# Fitting a minibinder to adenosylcobinamide kinase

The target, adenosylcobinamide kinase from Bacillaceae: MIWFISGGARSGKSTYAENKAAELYEEAERKNGAVNLIYAATARASDEEMAERIRRHRAGRPEIWQTIEVPWDLRQVSEAGGKGDVLLVDCLTVWLNNMLFYRKETRTSKLTDIIGGLIQAAKEKEQQLLFVSNDVNEDLPSSDRMIADYTYKLEAVHRFIVSQADRAVQVNAGLPLDWKGEAG

The starting design, a 93-residue minibinder: MPNLDKKDYGFLIPAESENEFIVYAFNKKKNELLEVILKSKKEYDEFLEKFKDYPKIKLEMEELKSLSREELFIIAKVKYNHYVDIFGDIDDQ

Modelled complex:
Amino acid sequence: MIWFISGGARSGKSTYAENKAAELYEEAERKNGAVNLIYAATARASDEEMAERIRRHRAGRPEIWQTIEVPWDLRQVSEAGGKGDVLLVDCLTVWLNNMLFYRKETRTSKLTDIIGGLIQAAKEKEQQLLFVSNDVNEDLPSSDRMIADYTYKLEAVHRFIVSQADRAVQVNAGLPLDWKGEAG
Amino acid sequence: MPNLDKKDYGFLIPAESENEFIVYAFNKKKNELLEVILKSKKEYDEFLEKFKDYPKIKLEMEELKSLSREELFIIAKVKYNHYVDIFGDIDDQ
């Protein structure tokens, strides 16, 4: 099952996504046993301070979490996991920074190919895959061509994931709003 | 050394070489990126000590110079938003 979880800064989307992933893991563990709960951090190795802060933050969480660093090729997230694993990718905005500004990959089709490859591999392995991302918003100045291009590409990645997702949830002030995957 | 109000800032991108010391500081109040050029290793270390609790990513000087000011702004803004989403604003601590 593919989840897309979005929200603005301070929305509570990371807490919501972590709790959802843990729920999915507990259900899968009860049903099949021997599954893993994987947090895929998109932070680069040069982001060691942020990675360390995240690791310390997680010290108060159950040790069921395994953390991997996947800053470039997100297809490696599914490769790191086995059949039925639960995979949380945090987050797409940081990943897009990596691809655009450090890897210099500017082609939207290449970006969505990577995401599509991850989604396809997760489906084949019956993995639960959750993406976390920030909403594209007006906080970024729209007068600059580079900033507008970033926003456009992030929105294209979001639209692609939503088109492939079973569930899409927007989190506002800690309150989730399902807008895809609701039964009538 | 610039006299910055810490409350206005949310994220830092420091870089140093043998003879260059630069910190980009994301101003969350103005939604702008400030370039801070420091004269010496001592001033650079003192500046970073002032902001020791702030989230930052240190870049190699060559990597910093390969990025435009606009690219650095997006990097800082996105990293700040990600930090706030996980930990809350530093001002709330």

The site has a largely hydrophobic patch formed by target Val94, Phe101, Tyr102, Met146, Ile147 and Tyr150, bordered by an acidic loop carrying Asp139 and Asp144. It also takes in the target's polar stretch from Gly8 to Ser14, with basic Arg10 and Lys13, and a helix bearing Met50, Arg53, Ile54 and His57. The binder lays its third helix across these regions.

All structures and effects here are computed rather than measured, with each effect drawn from a comparison of predicted interfaces. Every new design is built from, and judged against, the best one so far, called the working design.

## The hydrophobic patch and its surroundings

The first design carries p.Ile74His and p.Asp89Leu, and predicted affinity decreases sharply. Binder Ile74 normally nestles among target Phe101, Met146, Ile147 and Tyr150, while Asp89, in a binder loop, only grazes target Arg10. The mutant cannot be placed reliably, so its contacts are unknown. A polar histidine in hydrophobic surroundings is the likelier culprit, though the two mutations are not separated.

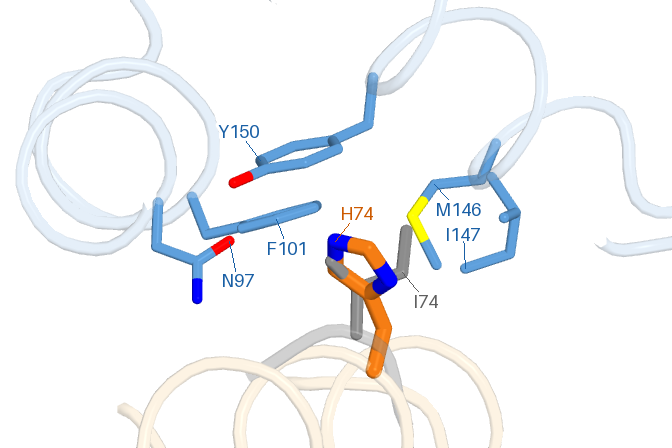
Close-up of p.Ile74His, with the old side chain in gray, the new one in orange, and target residues including Phe101, Met146, Ile147 and Tyr150 in blue. Dashes in these pictures mark polar contacts in a single prediction; the text follows the consensus of the predictions, so the two can differ.

With p.Phe11Arg, in the binder's first strand, predicted affinity is essentially unchanged. The phenylalanine only brushes target Met50, and the arginine finds no lasting partner. Elsewhere, binder Asp53 and Tyr54 lose backbone hydrogen bonds to target Arg53, and binder Lys56 loses its salt bridge to target Glu49, suggesting that these links contribute little. The mutation is not kept.

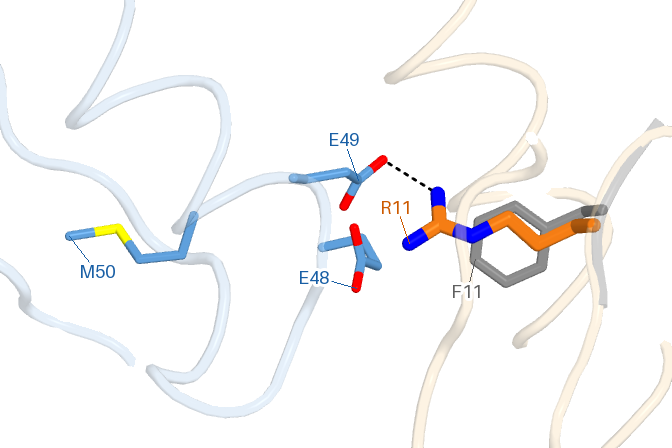
The p.Phe11Arg mutation beside target Glu48, Glu49 and Met50.

Combining p.Glu71Ile and p.Phe73Tyr decreases predicted affinity. In the working design's third helix, Glu71 lies against target Phe101 and Met146, and binder Phe73 against target Ile147. No dependable pose emerges for the mutant. Branched isoleucine may fit less well than the flexible stem of glutamate, or the tyrosine hydroxyl may be awkward to accommodate.

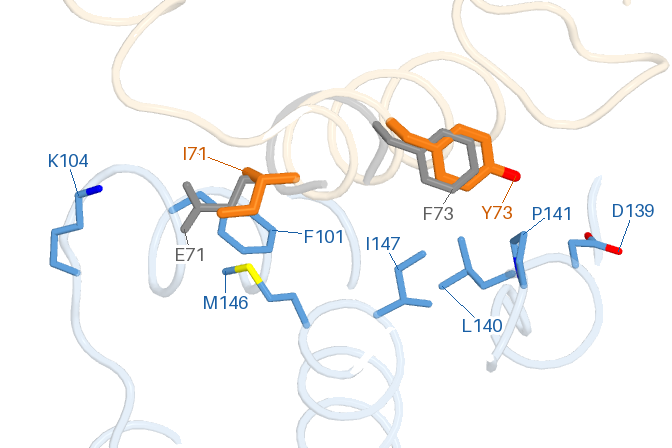
The p.Glu71Ile and p.Phe73Tyr mutations near target Phe101, Met146 and Ile147.

For p.Glu71Trp with p.Ile75Thr, predicted affinity decreases. Both original side chains touch target Phe101, and binder Ile75 also meets target Tyr102. Tryptophan adds bulk while threonine removes hydrophobic surface. Either could spoil the fit, but the new arrangement is too uncertain to tell.

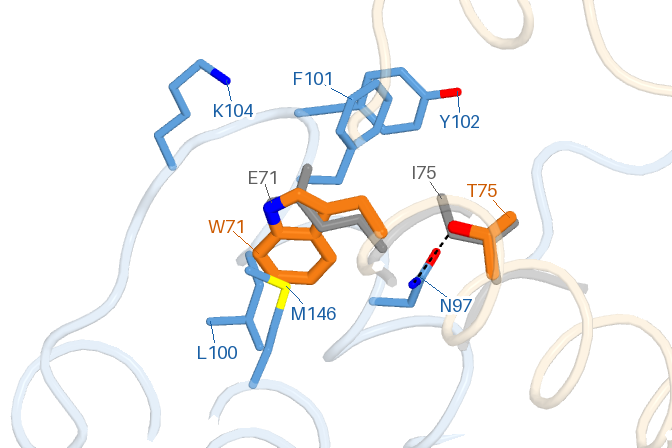
The p.Glu71Trp and p.Ile75Thr mutations with target Phe101, Tyr102 and Met146.

Together, p.Leu67Ile, p.Ile74Arg and p.Val78Leu bring a large decrease in predicted affinity. Originally, binder loop residue Leu67 rests on target Phe101 and Tyr102, and binder Val78 sits among target Thr93, Val94, Asn97 and Tyr150. With no trustworthy structure, we can only suspect that arginine buries a charge in the hydrophobic patch, or that leucine overfills the valine's space.

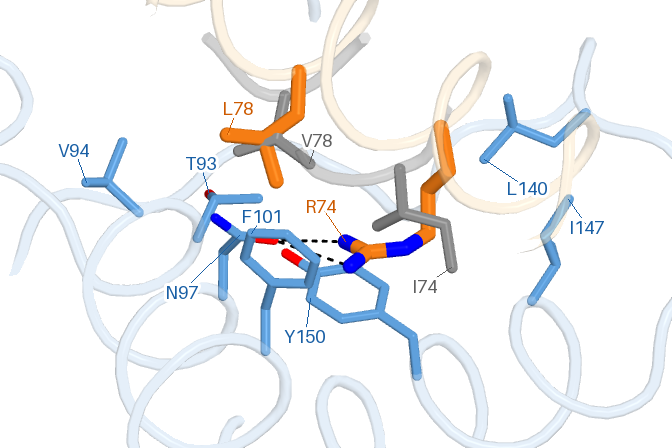
The p.Ile74Arg and p.Val78Leu mutations among target Val94, Phe101, Ile147 and Tyr150.

When p.Glu71Arg accompanies p.Phe87Tyr, predicted affinity decreases. The first reverses a charge beside target Phe101 and Met146. The second adds a hydroxyl to a ring that lies against target Arg53, Ile54 and His57. The binder's placement becomes doubtful, and the cost cannot be assigned to either.

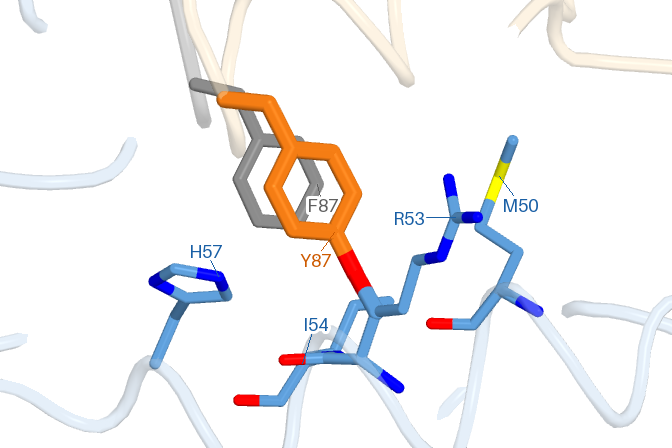
The p.Phe87Tyr mutation beside target Met50, Arg53, Ile54 and His57.

A design with p.Phe73Tyr and p.Ile75Tyr shows a decrease in predicted affinity. Its contacts cannot be read with confidence, but a ring replacing binder Ile75 may crowd target Phe101 and Tyr102. Tyrosine at binder position 73, beside target Ile147, has now appeared in two unfavorable designs, though never alone.

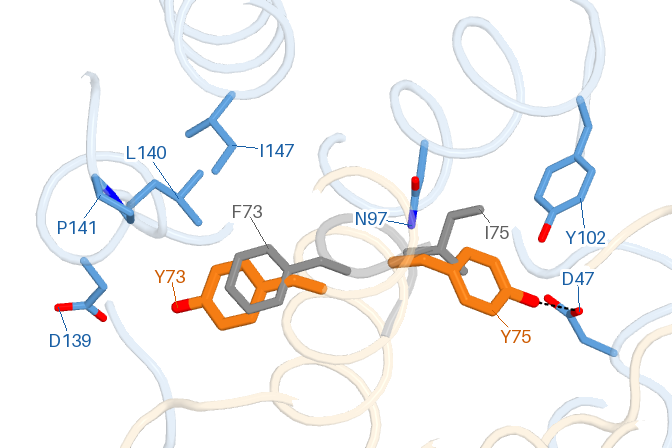
The p.Phe73Tyr and p.Ile75Tyr mutations near target Tyr102, Leu140 and Ile147.

## Polar contacts along the binding helix

With p.Val78Asn and p.Asp92Ile, predicted affinity decreases. Asparagine puts an amide where the binder's valine meets target Val94 and Tyr150, and isoleucine cannot keep the salt bridge between binder Asp92 and target Arg10. Both are plausible costs, although no clear binding geometry is available to confirm them.

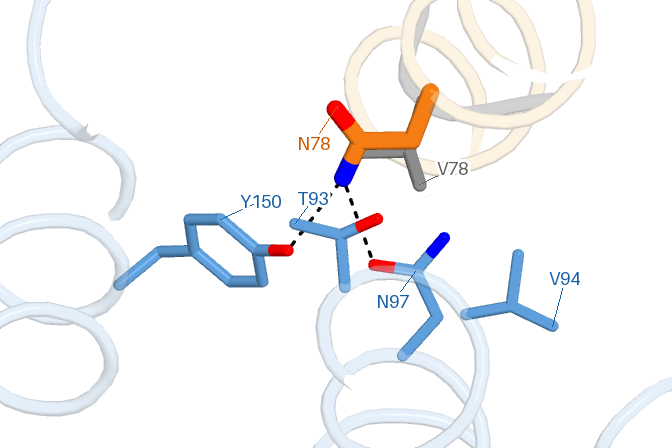
The p.Val78Asn mutation among target Thr93, Val94, Asn97 and Tyr150.

The next design combines p.Ile57Thr, p.Asp85Lys and p.Asp89Tyr, and predicted affinity decreases steeply. In the working design, Asp85 forms a salt bridge with target Lys13 and hydrogen bonds with the backbone and side chain of target Ser14. Lysine would replace that attraction with repulsion. This remains an inference, since the mutant has no reliable pose and also alters binder Ile57, which touches target Asp47, and binder Asp89, near target Arg10.

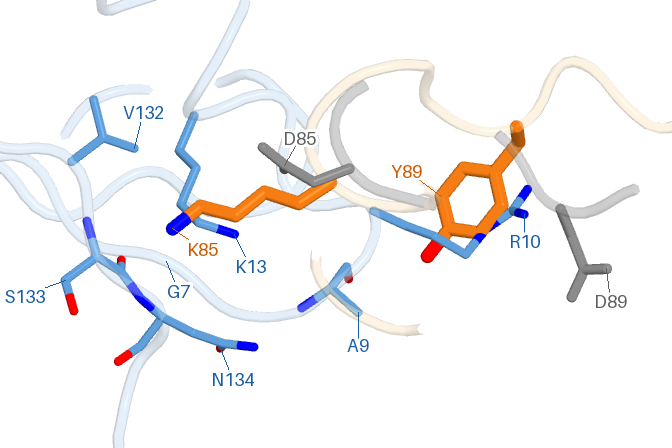
The p.Asp85Lys and p.Asp89Tyr mutations, laid onto the earlier design's pose, near target Ala9, Arg10, Lys13 and Asn134.

Introducing p.Glu63Asn, p.Ile74Val and p.Asn81Arg decreases predicted affinity. Glu63, in the binder's second helix, gives up the charge that pairs with target Arg44. Valine offers the hydrophobic patch less surface, and arginine adds bulk beside target Ala9. The modelled complex is too uncertain to distinguish these explanations, and the starting sequence remains the working design.

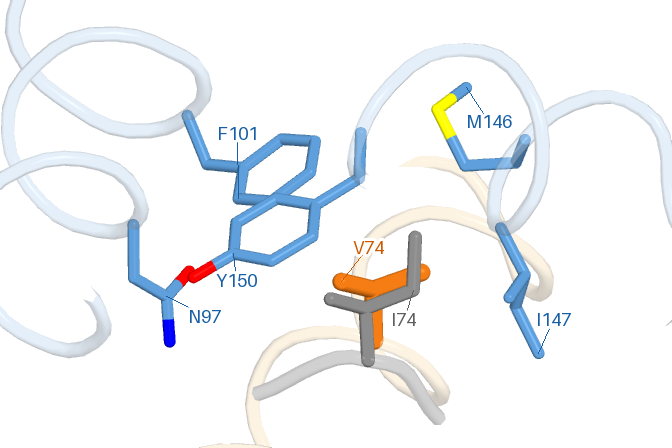
The p.Ile74Val mutation facing target Phe101, Met146, Ile147 and Tyr150.

## The acidic loop and the middle of the site

Pairing p.Pro14Ala with p.Glu70Met increases predicted affinity. Binder Glu70, early in the third helix, touches target Met146 but sits near the like charge of target Asp144. Methionine removes that repulsion and lies against target Asp144, Met146 and Ile147. Binder Asp85 also gains hydrogen bonds to target Ser11 and Gly12, while binder Phe73 leaves target Ile147. Position 14, in the binder's first strand, makes no persistent contact either way, so methionine is the likelier contributor, though alanine could act through the fold. Both mutations are kept.

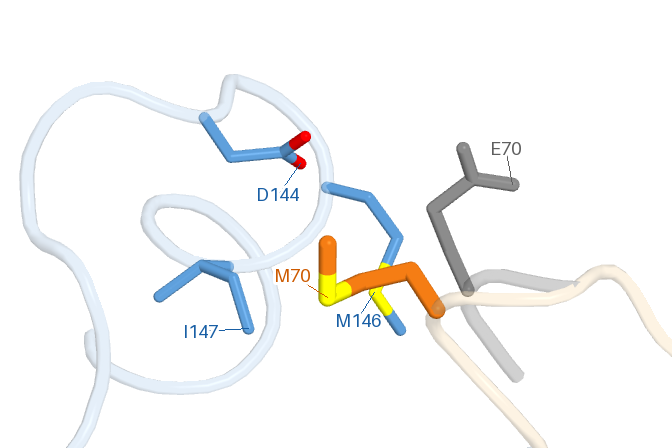
The p.Glu70Met mutation beside target Asp144, Met146 and Ile147.

On its own, p.Lys79Arg increases predicted affinity and joins the working design. In the middle of the third helix, lysine's salt bridge to target Asp47 gives way to arginine's packing against target Val94. Binder Val78 regains contact with target Asn97, while binder Lys56 loses its bridge to target Glu49. Packing may outweigh these charge pairs, but the contacts do not clearly explain the gain.

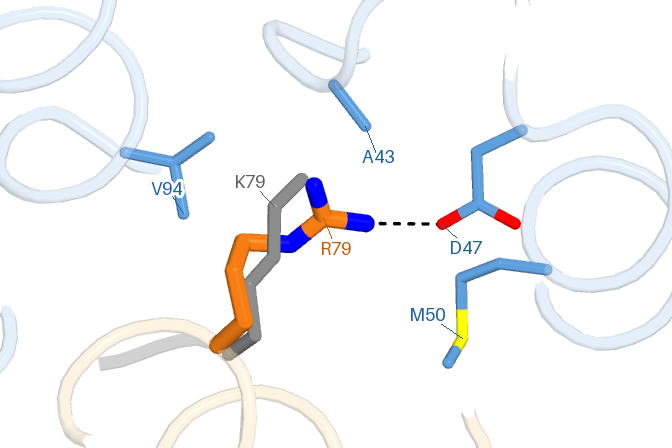
The p.Lys79Arg mutation with target Ala43, Asp47, Met50 and Val94.

With p.Lys56Gln and p.Lys77Gln, predicted affinity decreases. Binder position 56, in the fourth strand, only skims the target before and after. Binder Gln77 keeps the lysine's contacts with target Asp139 and Leu140 and adds a hydrogen bond to the Asp139 backbone, but loses target Val136. Removing a positive charge beside the acidic loop may cost more than this bond repays.

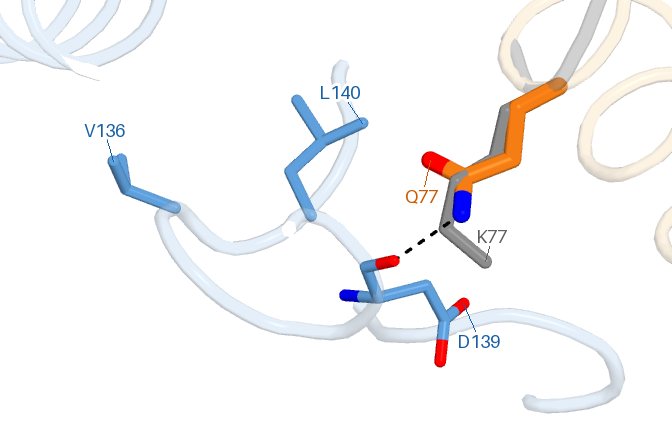
The p.Lys77Gln mutation against target Val136, Asp139 and Leu140.

The combination of p.Leu67Ile and p.Asn81Asp increases predicted affinity. Binder residue 67 shifts from target Phe101 to Tyr102, and binder Asp81 touches target Ala9 just as asparagine does. Binder Lys77 gains a salt bridge to target Asp139, while it and binder Val78 lose contact with target Val136. The benefit may therefore be indirect. Neither mutation can take sole credit, and both carry forward.

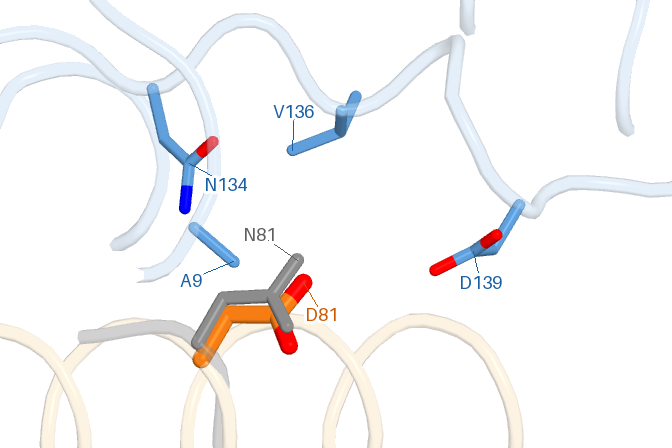
The p.Asn81Asp mutation near target Ala9, Asn134, Val136 and Asp139.

## The helix face around target Asn97 and Phe101

The single mutation p.Ile74Leu decreases predicted affinity. Leucine keeps isoleucine's contacts with target Phe101, Ile147 and Tyr150, reaches target Leu140 and Met146, and makes a backbone hydrogen bond to target Asn97. However, packing is lost between binder Lys77 and target Asp139, and between binder Arg79 and target Val94. Those losses may matter, but the contacts offer no clear explanation. Isoleucine stays in the working design.

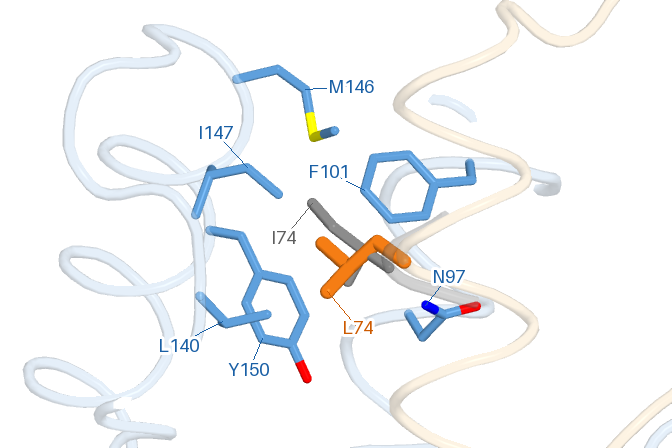
The p.Ile74Leu mutation among target Asn97, Phe101, Leu140, Met146, Ile147 and Tyr150.

When p.Ile74Leu comes with p.Lys77Arg and p.Arg79Asn, predicted affinity increases, and all three are adopted. Leucine makes the same contacts as it does alone. Binder Arg77 keeps the salt bridge to target Asp139 and adds packing against target Leu140, whereas binder Asn79 trades arginine's packing on target Val94 for glancing contact. Because leucine alone is unfavorable, the gain evidently depends on one or both companions, perhaps because they let the helix settle around it.

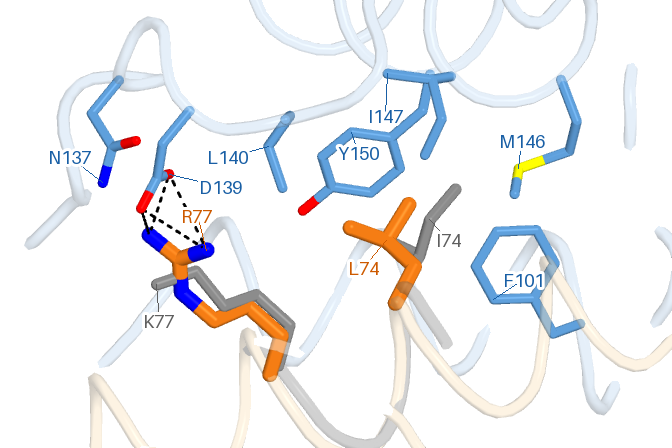
The p.Ile74Leu and p.Lys77Arg mutations with target Phe101, Asp139, Leu140 and Ile147.

Adding p.Asp53Glu and p.Asn79Phe decreases predicted affinity. Binder loop residue 53 loses its backbone hydrogen bond to target Arg53, while the phenylalanine gains packing against target Ala43 and Val94. The loop change may outweigh that packing, or the rigid ring may itself fit poorly.

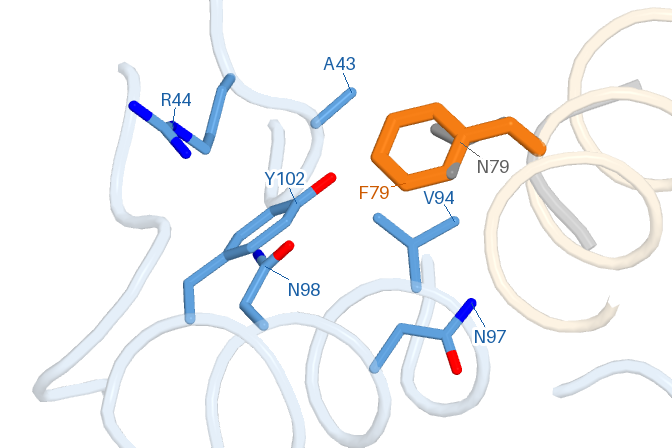
The p.Asn79Phe mutation near target Ala43, Val94 and Asn97.

With p.Ile75Met, predicted affinity decreases. Both side chains lie against target Phe101 and Tyr102, so the contacts do not account for the difference. Flexible methionine may match these rings less snugly than compact isoleucine, which is retained.

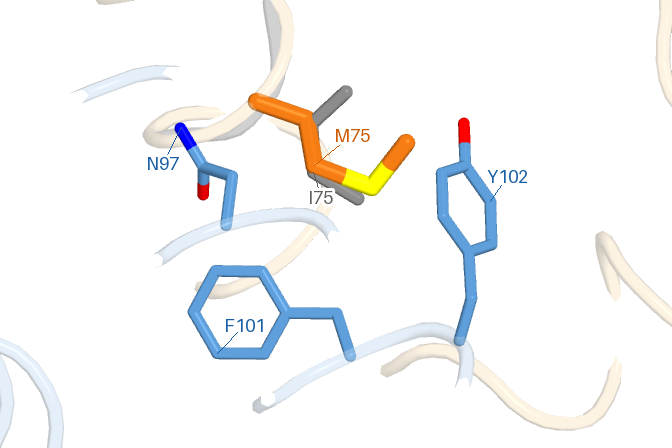
The p.Ile75Met mutation beside target Asn97, Phe101 and Tyr102.

## The whole interface

The best design carries p.Pro14Ala, p.Leu67Ile, p.Glu70Met, p.Ile74Leu, p.Lys77Arg, p.Lys79Asn and p.Asn81Asp. Relative to the start, its predicted affinity increases greatly.

Its sequence: MPNLDKKDYGFLIAAESENEFIVYAFNKKKNELLEVILKSKKEYDEFLEKFKDYPKIKLEMEELKSISRMELFLIARVNYDHYVDIFGDIDDQ

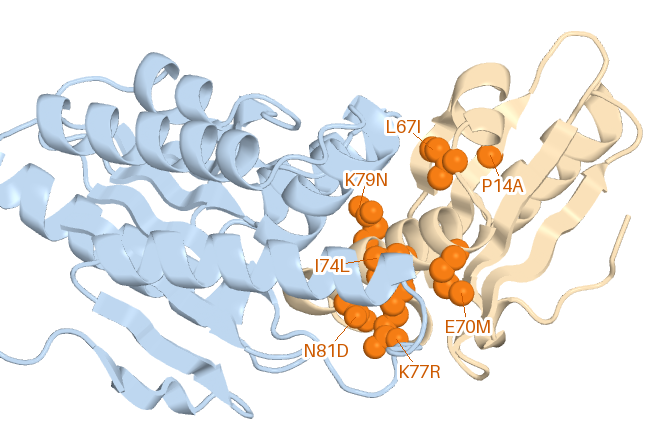
The whole final complex, with the target in pale blue, the binder in pale orange, and side chains that differ from the start as orange spheres.

The predictions favor a helix that presents aliphatic side chains to the target's hydrophobic patch: methionine at binder position 70, isoleucine at 75 and valine at 78. Position 74 takes isoleucine, or leucine when Arg77 and Asn79 accompany it in the binder.

Around this core, the favored designs match charges, pairing a basic residue at binder position 77 with target Asp139, binder Asp85 with target Lys13, and binder Glu63 with target Arg44. They also keep binder Glu71 against target Phe101 and Met146, and binder Phe87 against the helix bearing target His57. Binder position 79 does not appear to need a salt bridge.

The predictions argue against polar or charged side chains at binder positions 74 and 78, replacements for Ile75, an acid beside target Asp144, and a positive charge facing target Lys13. Most of these preferences come from combined mutations, so each is best judged together with its neighbors on the helix.